Antibody edits against the Ras-binding domain of RGS14

The site on the Ras-binding domain of mouse Regulator of G-protein signaling 14 (RGS14) poses a mixed chemical problem. Its strands expose aromatic rings, aliphatic side chains and backbone groups, with acidic and basic residues around them. A binder has to cover the nonpolar patches while leaving polar groups either a partner or access to water. All structures and binding outcomes here come from computational prediction, and none is measured.

The target sequence is: KYCCVYLPDGTASLALARPGLTIRDMLAGICEKRGLSLPDIKVYLVGNEQKALVLDQDCTVLADQEVRLENR

The starting binder, an antibody Fv, is: VH: QVQLVQSGAEVKKPGASVKVSCKAFGYTFTEDLIHWVRQAPGQGLEWVGWIAPEIGDTNYAQKFQGRVTMTRDTSISTAYMELSRLRSDDTAVYYCARFDYERPENQIWGQGTMVTVSS VL: DIQMTQSPSSVSASVGDRVTIACRASESVFEYLNWYQQRPGKAPQLLIYAASKLQSGVPSRFSGSGSGTDFTLTINSLQPEDFATYYCQQHRGLRLTFGGGTKLEIK

A model of the two together, with the target as the first chain:
Amino acid sequence: KYCCVYLPDGTASLALARPGLTIRDMLAGICEKRGLSLPDIKVYLVGNEQKALVLDQDCTVLADQEVRLENR
Amino acid sequence: QVQLVQSGAEVKKPGASVKVSCKAFGYTFTEDLIHWVRQAPGQGLEWVGWIAPEIGDTNYAQKFQGRVTMTRDTSISTAYMELSRLRSDDTAVYYCARFDYERPENQIWGQGTMVTVSS
Amino acid sequence: DIQMTQSPSSVSASVGDRVTIACRASESVFEYLNWYQQRPGKAPQLLIYAASKLQSGVPSRFSGSGSGTDFTLTINSLQPEDFATYYCQQHRGLRLTFGGGTKLEIK
């Protein structure tokens, strides 16, 4: 299952929501490739932008979901 | 050199099926999605769907749900698109493409495969 | 699926003219919209991504604007090589749809 990840520059990526990885772990590779630092980034579900995601939870909650990364 | 090479042109009758292949060279095939886009003669571009080659997950445009099947063979770095119950309005050039939305400069299209459906 | 309505379907213009092409989405695609140029017999080439960002190597006479549902591609001071067909394409949720295209023809 995949999560669609929208990056701050308006580009998009897919992340595989592997059971047993945290949201932080799932996003780490994308952030490294793109030169982003997760501490400097807020992560939101698209459609629930009032509340940033807790990154230590299992990333499978994001299967088939859309998230937005924003610079702090 | 990164490229996508597609199978040759096909002529089919209404009601038949067609299976187009797309072989990847020069990059790790399982790393990115393969999209399929078609274009009828003189018409616009139409997204058919994508396949994620690593685990074989697919995502199809609503219009093609139930008629299209996308598969892959990772041992030969090849993606396939099969369209069934062909109609004359399925006549089009079918492209496979790697859309790299992380690095847009890395976008690669296959050369296209003409599929003609005529009675 | 999200429908993309592109207008006009064709434009007749001269070298040096300014042309605008509109694209409207049936629901918000935020900024996740690309513009492509396609010459006859060739695969499309990406011009603009993220609604307004120029792809590497694209001349600065091309610009994109908009967000949500309404988007515009502008070509300032048309050159002979700009006569082609242009498509918008949304990619929200990585489910793509294209506009119907705008053919830009020499007057």
């Amino acid at each position: 299952k995949y999560c669609c990840v929208y990056l701050p520059d308006g580009t998009a990526s897919l992340a595989l929501a592997r059971p047993g990885l945290t949201i932080r772990d799932m996003l780490a590779g994308i952030c490294e490739k793109r030169g982003l630092s997760l501490p400097d980034i807020k992560v939101y579900l698209v459609g629930n932008e009032q509340k940033a995601l807790v990154l230590d939870q299992d990333c499978t909650v994001l299967a088939d979901q859309e998230v937005r990364l924003e610079n702090r | 050199q990164v490229q996508l090479v597609q199978s040759g042109a096909e002529v089919k009758k209404p009601g038949a099926s067609v299976k187009v292949s797309c072989k990847a060279f020069g990059y790790t095939f399982t790393e990115d999605l393969i999209h399929w886009v078609r274009q009828a003669p003189g018409q616009g571009l139409e997204w058919v769907g994508w396949i994620a080659p690593e685990i074989g997950d697919t995502n199809y445009a609503q219009k093609f749900q139930g008629r299209v099947t996308m598969t892959r063979d990772t041992s030969i770095s090849t993606a396939y698109m099969e369209l069934s119950r062909l109609r004359s309005d399925d006549t089009a050039v079918y492209y496979c493409a790697r859309f790299d939305y992380e690095r847009p400069e890395n976008q690669i299209w296959g050369q296209g495969t003409m599929v003609t459906v005529s009675s | 699926d999200i429908q993309m309505t592109q207008s006009p379907s064709s434009v007749s213009a001269s070298v040096g003219d300014r042309v605008t092409i509109a694209c409207r989405a049936s629901e918000s695609v935020f900024e996740y919209l690309n513009w492509y140029q396609q010459r006859p017999g060739k695969a499309p080439q990406l011009l603009i991504y993220a609604a307004s960002k120029l792809q590497s190597g694209v001349p600065s006479r091309f610009s994109g604007s908009g967000s949500g549902t309404d988007f515009t591609l502008t070509i300032n001071s048309l050159q002979p090589e700009d006569f082609a067909t242009y498509y918008c394409q949304q990619h929200r949720g990585l489910r793509l749809t294209f506009g119907g295209g705008t053919k830009l023809e020499i007057k």

Numbering runs sequentially along each chain, and binder residues are marked heavy or light. At the start, heavy CDR2 lies against target Tyr2, and heavy CDR3 follows the target strand around Ala12, reaching Lys33 and Arg34 on a target helix. The light chain covers the region around target Tyr6, Gly10 and Glu66. Each variant is made from the best design so far, called the parent, and compared with it.

The first variant combines heavy Glu102Asp with light Phe30Leu. Heavy Glu102 forms a salt bridge with target Lys33 and hydrogen bonds with target Ala12, Ser13 and Arg34, while light Phe30 rests on target Val46. Predicted affinity is about unchanged, and the parent stays. The variant has no reliably placed complex, so what the shorter acid and the leucine touch is unknown.

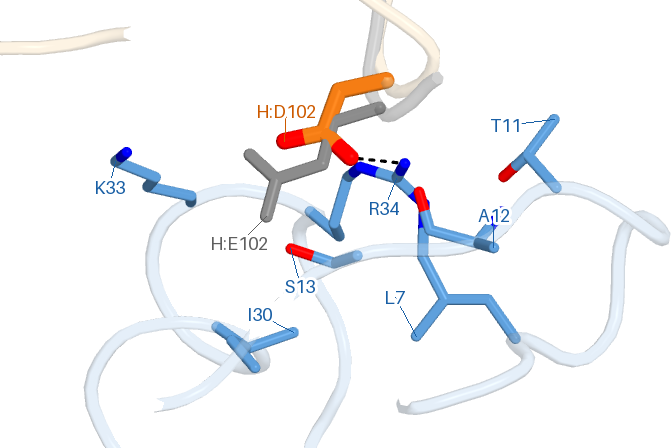
Heavy Glu102Asp is shown with the old side chain in gray, the new one in orange, and target residues including Ser13, Lys33 and Arg34 in blue. Each close-up shows one of several predicted models, with close polar atoms joined by dashes; the text goes by what most predictions agree on, which may be fewer bonds.

Heavy Ala52Ile enlarges a CDR2 residue whose methyl group sits against target Tyr2. The variant is predicted to bind more weakly and is set aside. Its placement is too uncertain to give contacts, but a branched side chain may need more room than the tyrosine leaves.

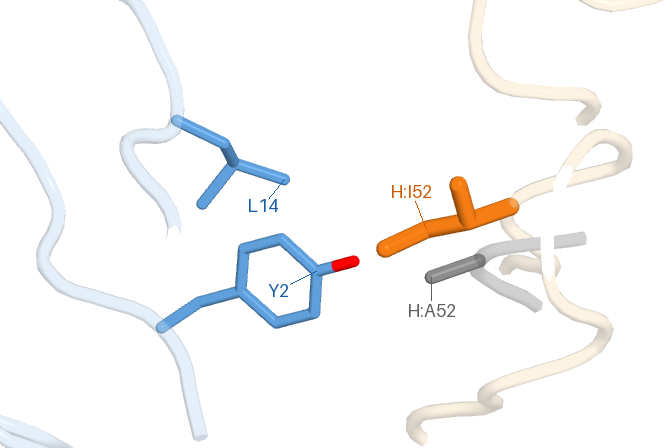
Heavy Ala52Ile is shown with target Tyr2 and Leu14.

Light Glu31Tyr replaces a CDR1 acid that pairs with target Arg68. Predicted affinity rises slightly, and this variant becomes the parent. The tyrosine finds no lasting contact, but light Tyr32 gains hydrogen bonds to the backbone of target Gly10 and Thr11, and heavy Tyr101 meets target Leu14. Light Phe30 leaves target Val46, and light Leu94 leaves target Leu14. The small gain may come from neighbors resettling, and the salt bridge appears dispensable.

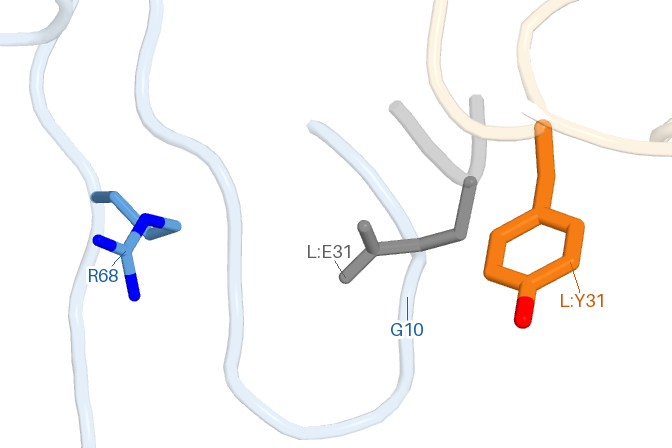
Light Glu31Tyr is shown with target Gly10 and Arg68.

Heavy Ile55Thr comes with light Phe30Trp. In the parent, heavy Ile55 in CDR2 lies against target Tyr2 and Leu16, and light Phe30 only grazes target Tyr6. This variant is predicted to bind more tightly, and both edits carry forward. The threonine hydrogen bonds to target Tyr2, and the tryptophan spans target Tyr6 and Val46. Light Leu94 regains target Leu14, although light Tyr32 loses its hold on target Thr11. The broader ring or the new hydroxyl could help, but their effects are not separated.

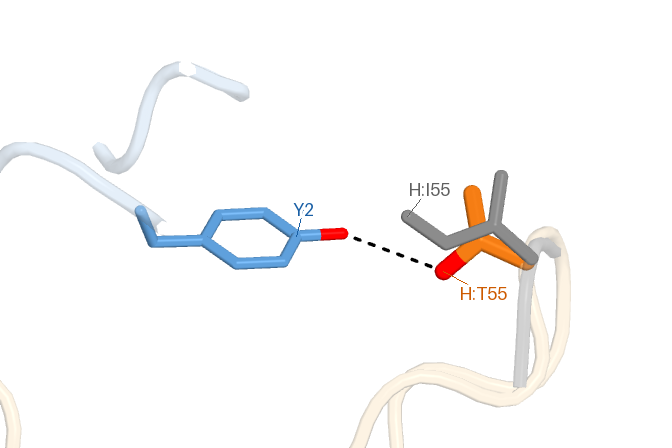
Heavy Ile55Thr is shown beside target Tyr2, with the old binder laid onto the new pose.

The next variant carries heavy Glu31Asp and light Tyr31Gln, each in its chain's CDR1. Heavy Glu31 has no regular partner, while light Tyr31 in this parent touches target Gly10 and hydrogen bonds to its backbone. Predicted affinity rises, making this the parent. The glutamine keeps the hydrogen bond without the ring's packing, and the aspartate has no settled contact. These contacts do not explain the gain or show which edit supplies it.

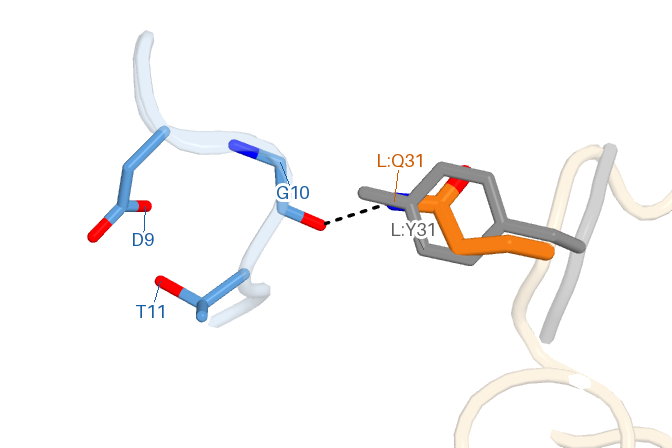
Light Tyr31Gln is shown with target Asp9, Gly10 and Thr11.

Heavy Thr55Ile and light Trp30Phe restore the starting residues at both positions. Heavy Thr55 hydrogen bonds to target Tyr2 and touches target Leu16, and light Trp30 covers target Tyr6 and Val46. There is little change in predicted affinity, so the parent is kept. The isoleucine packs against target Tyr2 and Leu16, while the phenylalanine retains only target Val46. Hydrogen bonds from light CDR1 to target Gly10 disappear as heavy Glu102 gains contacts. The earlier advantage of threonine with tryptophan seems to depend on the surrounding sequence.

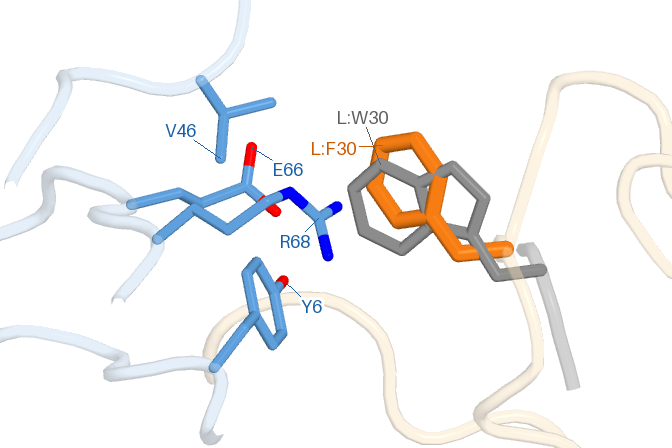
Light Trp30Phe is shown with target Tyr6, Val46, Glu66 and Arg68.

Heavy Ala52Asp is paired with the framework edit light Lys53Asn. The alanine sits against target Tyr2, and the lysine has no persistent contact in this parent. Predicted affinity falls sharply, and neither edit is kept. The aspartate touches and hydrogen bonds to target Tyr2, while the asparagine stays unengaged. Heavy Glu102 loses its salt bridge to target Arg34, and heavy Arg103 approaches that same positive residue. Removing water from a carboxylate beside the tyrosine ring may cost more than the hydrogen bond returns, though the light edit could also contribute.

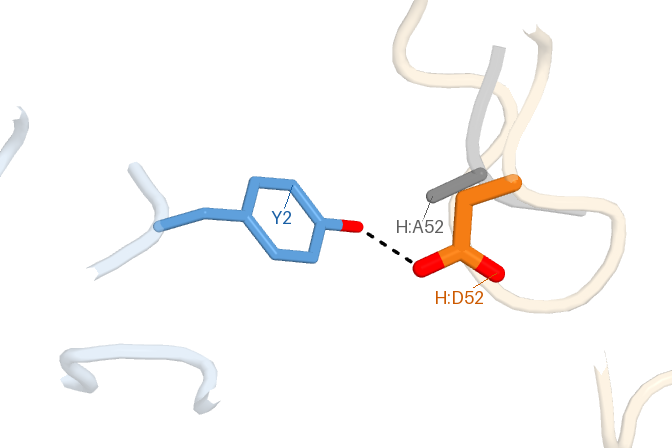
Heavy Ala52Asp is shown with target Tyr2.

Light Trp30Arg and light Leu94Phe alter separate nonpolar contacts. The tryptophan covers target Tyr6 and Val46, and the CDR3 leucine lies among target Tyr2, Cys4, Leu14 and Asp64. The variant is predicted to bind far more weakly, and the parent stands. The arginine pairs with target Glu49 but comes near the like charge of target Arg68. The phenylalanine keeps the leucine's partners and adds target Cys3, yet the binder shifts and heavy Trp50 and Ala52 leave target Tyr2. Lost aromatic packing, charge repulsion and crowding by the phenylalanine are all plausible causes.

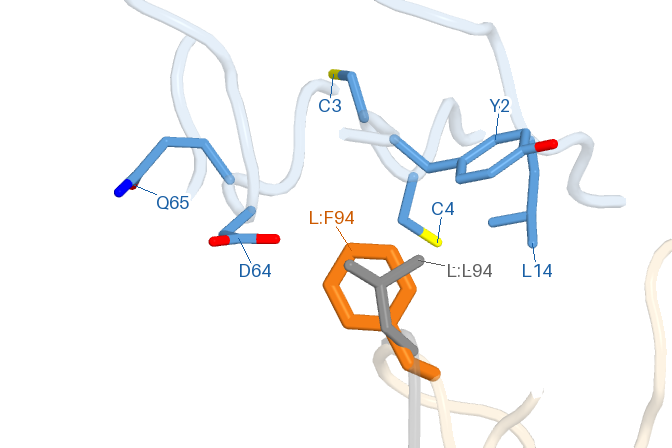
Light Leu94Phe is shown with target residues including Tyr2, Cys4, Leu14 and Asp64.

Heavy Thr55Tyr and heavy Glu102Trp put aromatic rings in place of polar side chains. The threonine contacts target Tyr2 and Leu16, and the glutamate hydrogen bonds to target Ser13 and pairs with target Arg34. Predicted affinity holds about level, and the edits are not adopted. The tyrosine keeps only target Leu16. The tryptophan lies against target Thr11, Lys33 and Arg34, and its backbone hydrogen bonds to that of target Ala12. Packing along the long basic side chains may make up for the lost charge pairing.

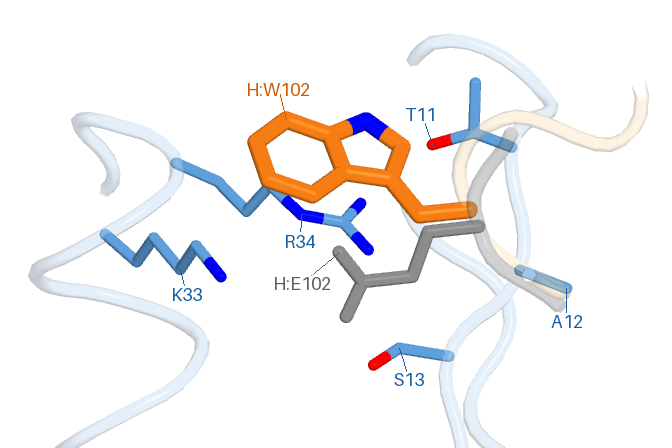
Heavy Glu102Trp is shown with target Thr11, Ala12, Ser13, Lys33 and Arg34.

Heavy Glu54Lys reverses a CDR2 charge, and light Tyr32Phe removes a CDR1 hydroxyl. Heavy Glu54, paired with target Arg18 at the start, has no stable contact in this parent. Light Tyr32 touches target Tyr6, Gly10 and Ala12 and hydrogen bonds to the glycine's backbone. The variant is predicted to bind more tightly and becomes the parent. The phenylalanine sits against target Tyr6, Thr11 and Ala12, the lysine finds no partner, and light Leu94 loses target Leu14. The ring may settle better without a hydroxyl to satisfy, but a longer-range effect of the charge reversal cannot be excluded.

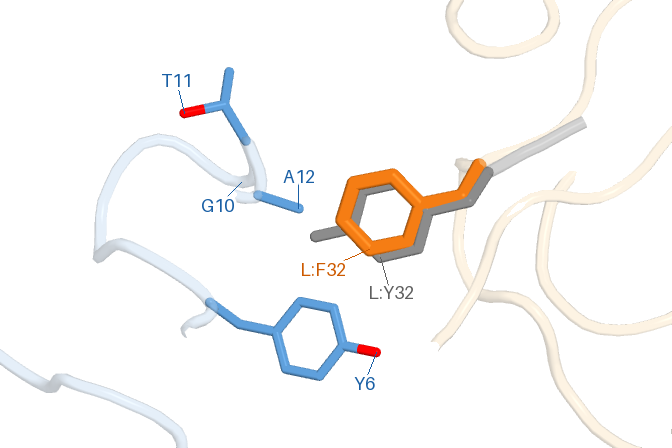
Light Tyr32Phe is shown with target Tyr6, Gly10, Thr11 and Ala12.

Heavy Thr55Leu changes a residue that now touches only target Leu16. Predicted affinity hardly moves, and the threonine stays. The leucine merely brushes target Leu16, and light Phe32 loses contact with target Thr11. Extra nonpolar bulk apparently finds little to cover here.

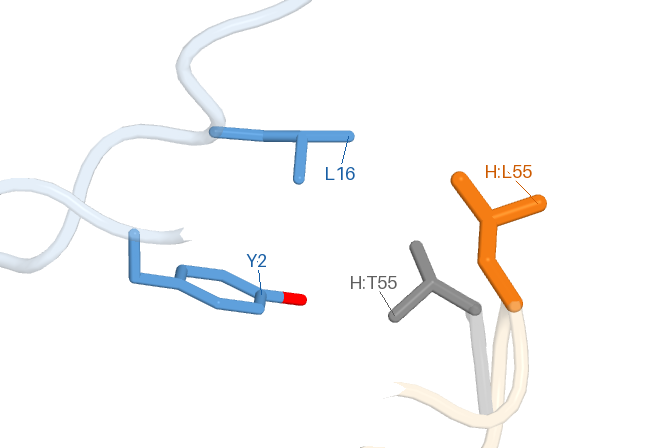
Heavy Thr55Leu is shown with target Tyr2 and Leu16.

Heavy Asp57Glu in CDR2 comes with light Gly93Asn in CDR3. The aspartate rests on target Tyr2, and the glycine's backbone hydrogen bonds to target Tyr6. This variant is predicted to bind about as tightly as the parent, which remains. The glutamate keeps target Tyr2 and reaches the backbone of target Lys1, but also nears the negative charge of target Asp64. The asparagine lacks the glycine's hydrogen bond and only skims target Cys4, Tyr6 and Glu66. Gains and losses may roughly cancel.

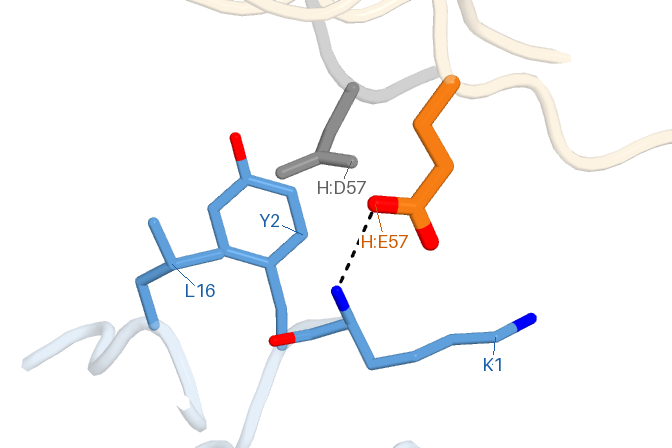
Heavy Asp57Glu is shown with target Lys1, Tyr2 and Leu16.

Heavy Thr55Leu returns alongside light Trp30Leu, replacing the threonine on target Leu16 and the tryptophan on target Tyr6 and Val46. Predicted affinity falls steeply, and the variant is dropped. No dependable arrangement of the complex emerges. Since the heavy edit alone changes little, the loss points to light Trp30Leu or to the combination. Leucine may cover this patch less well than a ring. The earlier variant with light Leu30 also lacks a clear pose but matches the starting design, so the cost seems to depend on context.

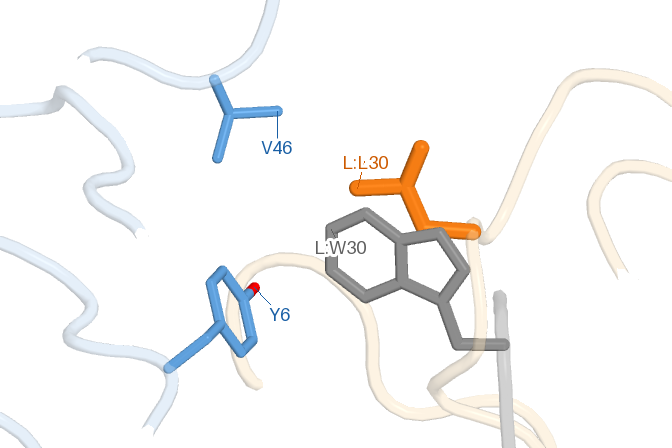
Light Trp30Leu is shown with target Tyr6 and Val46.

Heavy Ala52Asp is next combined with light Gly93Asn. In the parent, the alanine meets target Tyr2 and the glycine's backbone bonds to target Tyr6. The result is predicted to bind much more weakly, leaving the parent in place. The binder adopts a different pose, in which the aspartate has no consistent contact and the asparagine lies against target Tyr2. As with the earlier aspartate at this position, a charge beside that ring may be hard to accommodate.

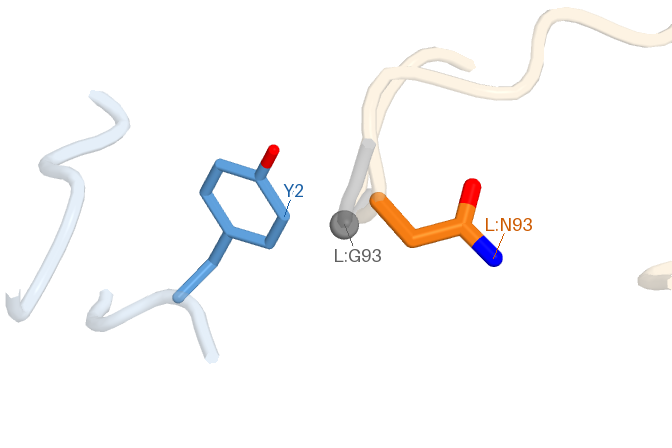
Light Gly93Asn is shown beside target Tyr2, with the old binder laid onto the new pose.

Light Gly93Asn on its own replaces the glycine that hydrogen bonds to target Tyr6. Predicted affinity is essentially the same, and the parent is retained. The asparagine loses that bond and makes only glancing contact with target Cys4, Tyr6 and Glu66. Perhaps in compensation, the backbone of light Arg92 bonds to target Tyr6, and heavy Asp57 pairs with target Lys1. This tolerance makes heavy Ala52Asp the likely source of the preceding variant's large loss.

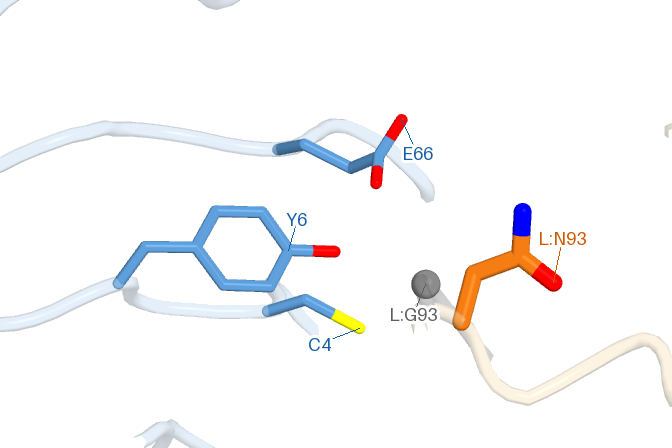
Light Gly93Asn is shown with target Cys4, Tyr6 and Glu66.

The best design overall carries heavy Glu31Asp, Glu54Lys and Ile55Thr with light Phe30Trp, Glu31Gln and Tyr32Phe. It is predicted to bind far more tightly than the start, with moderate confidence in its modelled interface.

Its sequence is: VH: QVQLVQSGAEVKKPGASVKVSCKAFGYTFTDDLIHWVRQAPGQGLEWVGWIAPKTGDTNYAQKFQGRVTMTRDTSISTAYMELSRLRSDDTAVYYCARFDYERPENQIWGQGTMVTVSS VL: DIQMTQSPSSVSASVGDRVTIACRASESVWQFLNWYQQRPGKAPQLLIYAASKLQSGVPSRFSGSGSGTDFTLTINSLQPEDFATYYCQQHRGLRLTFGGGTKLEIK

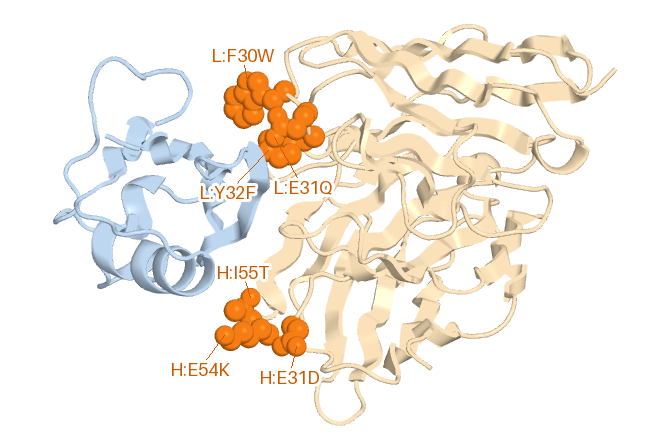
The whole final complex is shown with the target in pale blue, the binder in pale orange, and side chains that differ from the start as orange spheres.

Against this target, the predictions favor aromatic cover around target Tyr6. Light Trp30 extends that cover to target Val46, and light Phe32 extends it to target Thr11 and Ala12. Phenylalanine also serves at light position 30, at least alongside heavy Ile55. Between the rings, neutral light Gln31 hydrogen bonds to the backbone of target Gly10. Around target Tyr2, the favored arrangement is a small, uncharged residue at heavy position 52 with leucine at light position 94, while heavy Leu33 and Tyr101 cover target Leu14.

The best design meets the charged margins with heavy Glu102 against target Lys33 and Arg34, and with light Arg92, which is never varied, against target Glu66. The predictions also tolerate tryptophan at heavy position 102 in a paired edit, and leave latitude at heavy positions 55 and 57 and light position 93. They argue most clearly against bulk or negative charge at heavy position 52. With less certainty, because the edits come in pairs, they also disfavor replacing light Trp30 with leucine or arginine and enlarging light Leu94.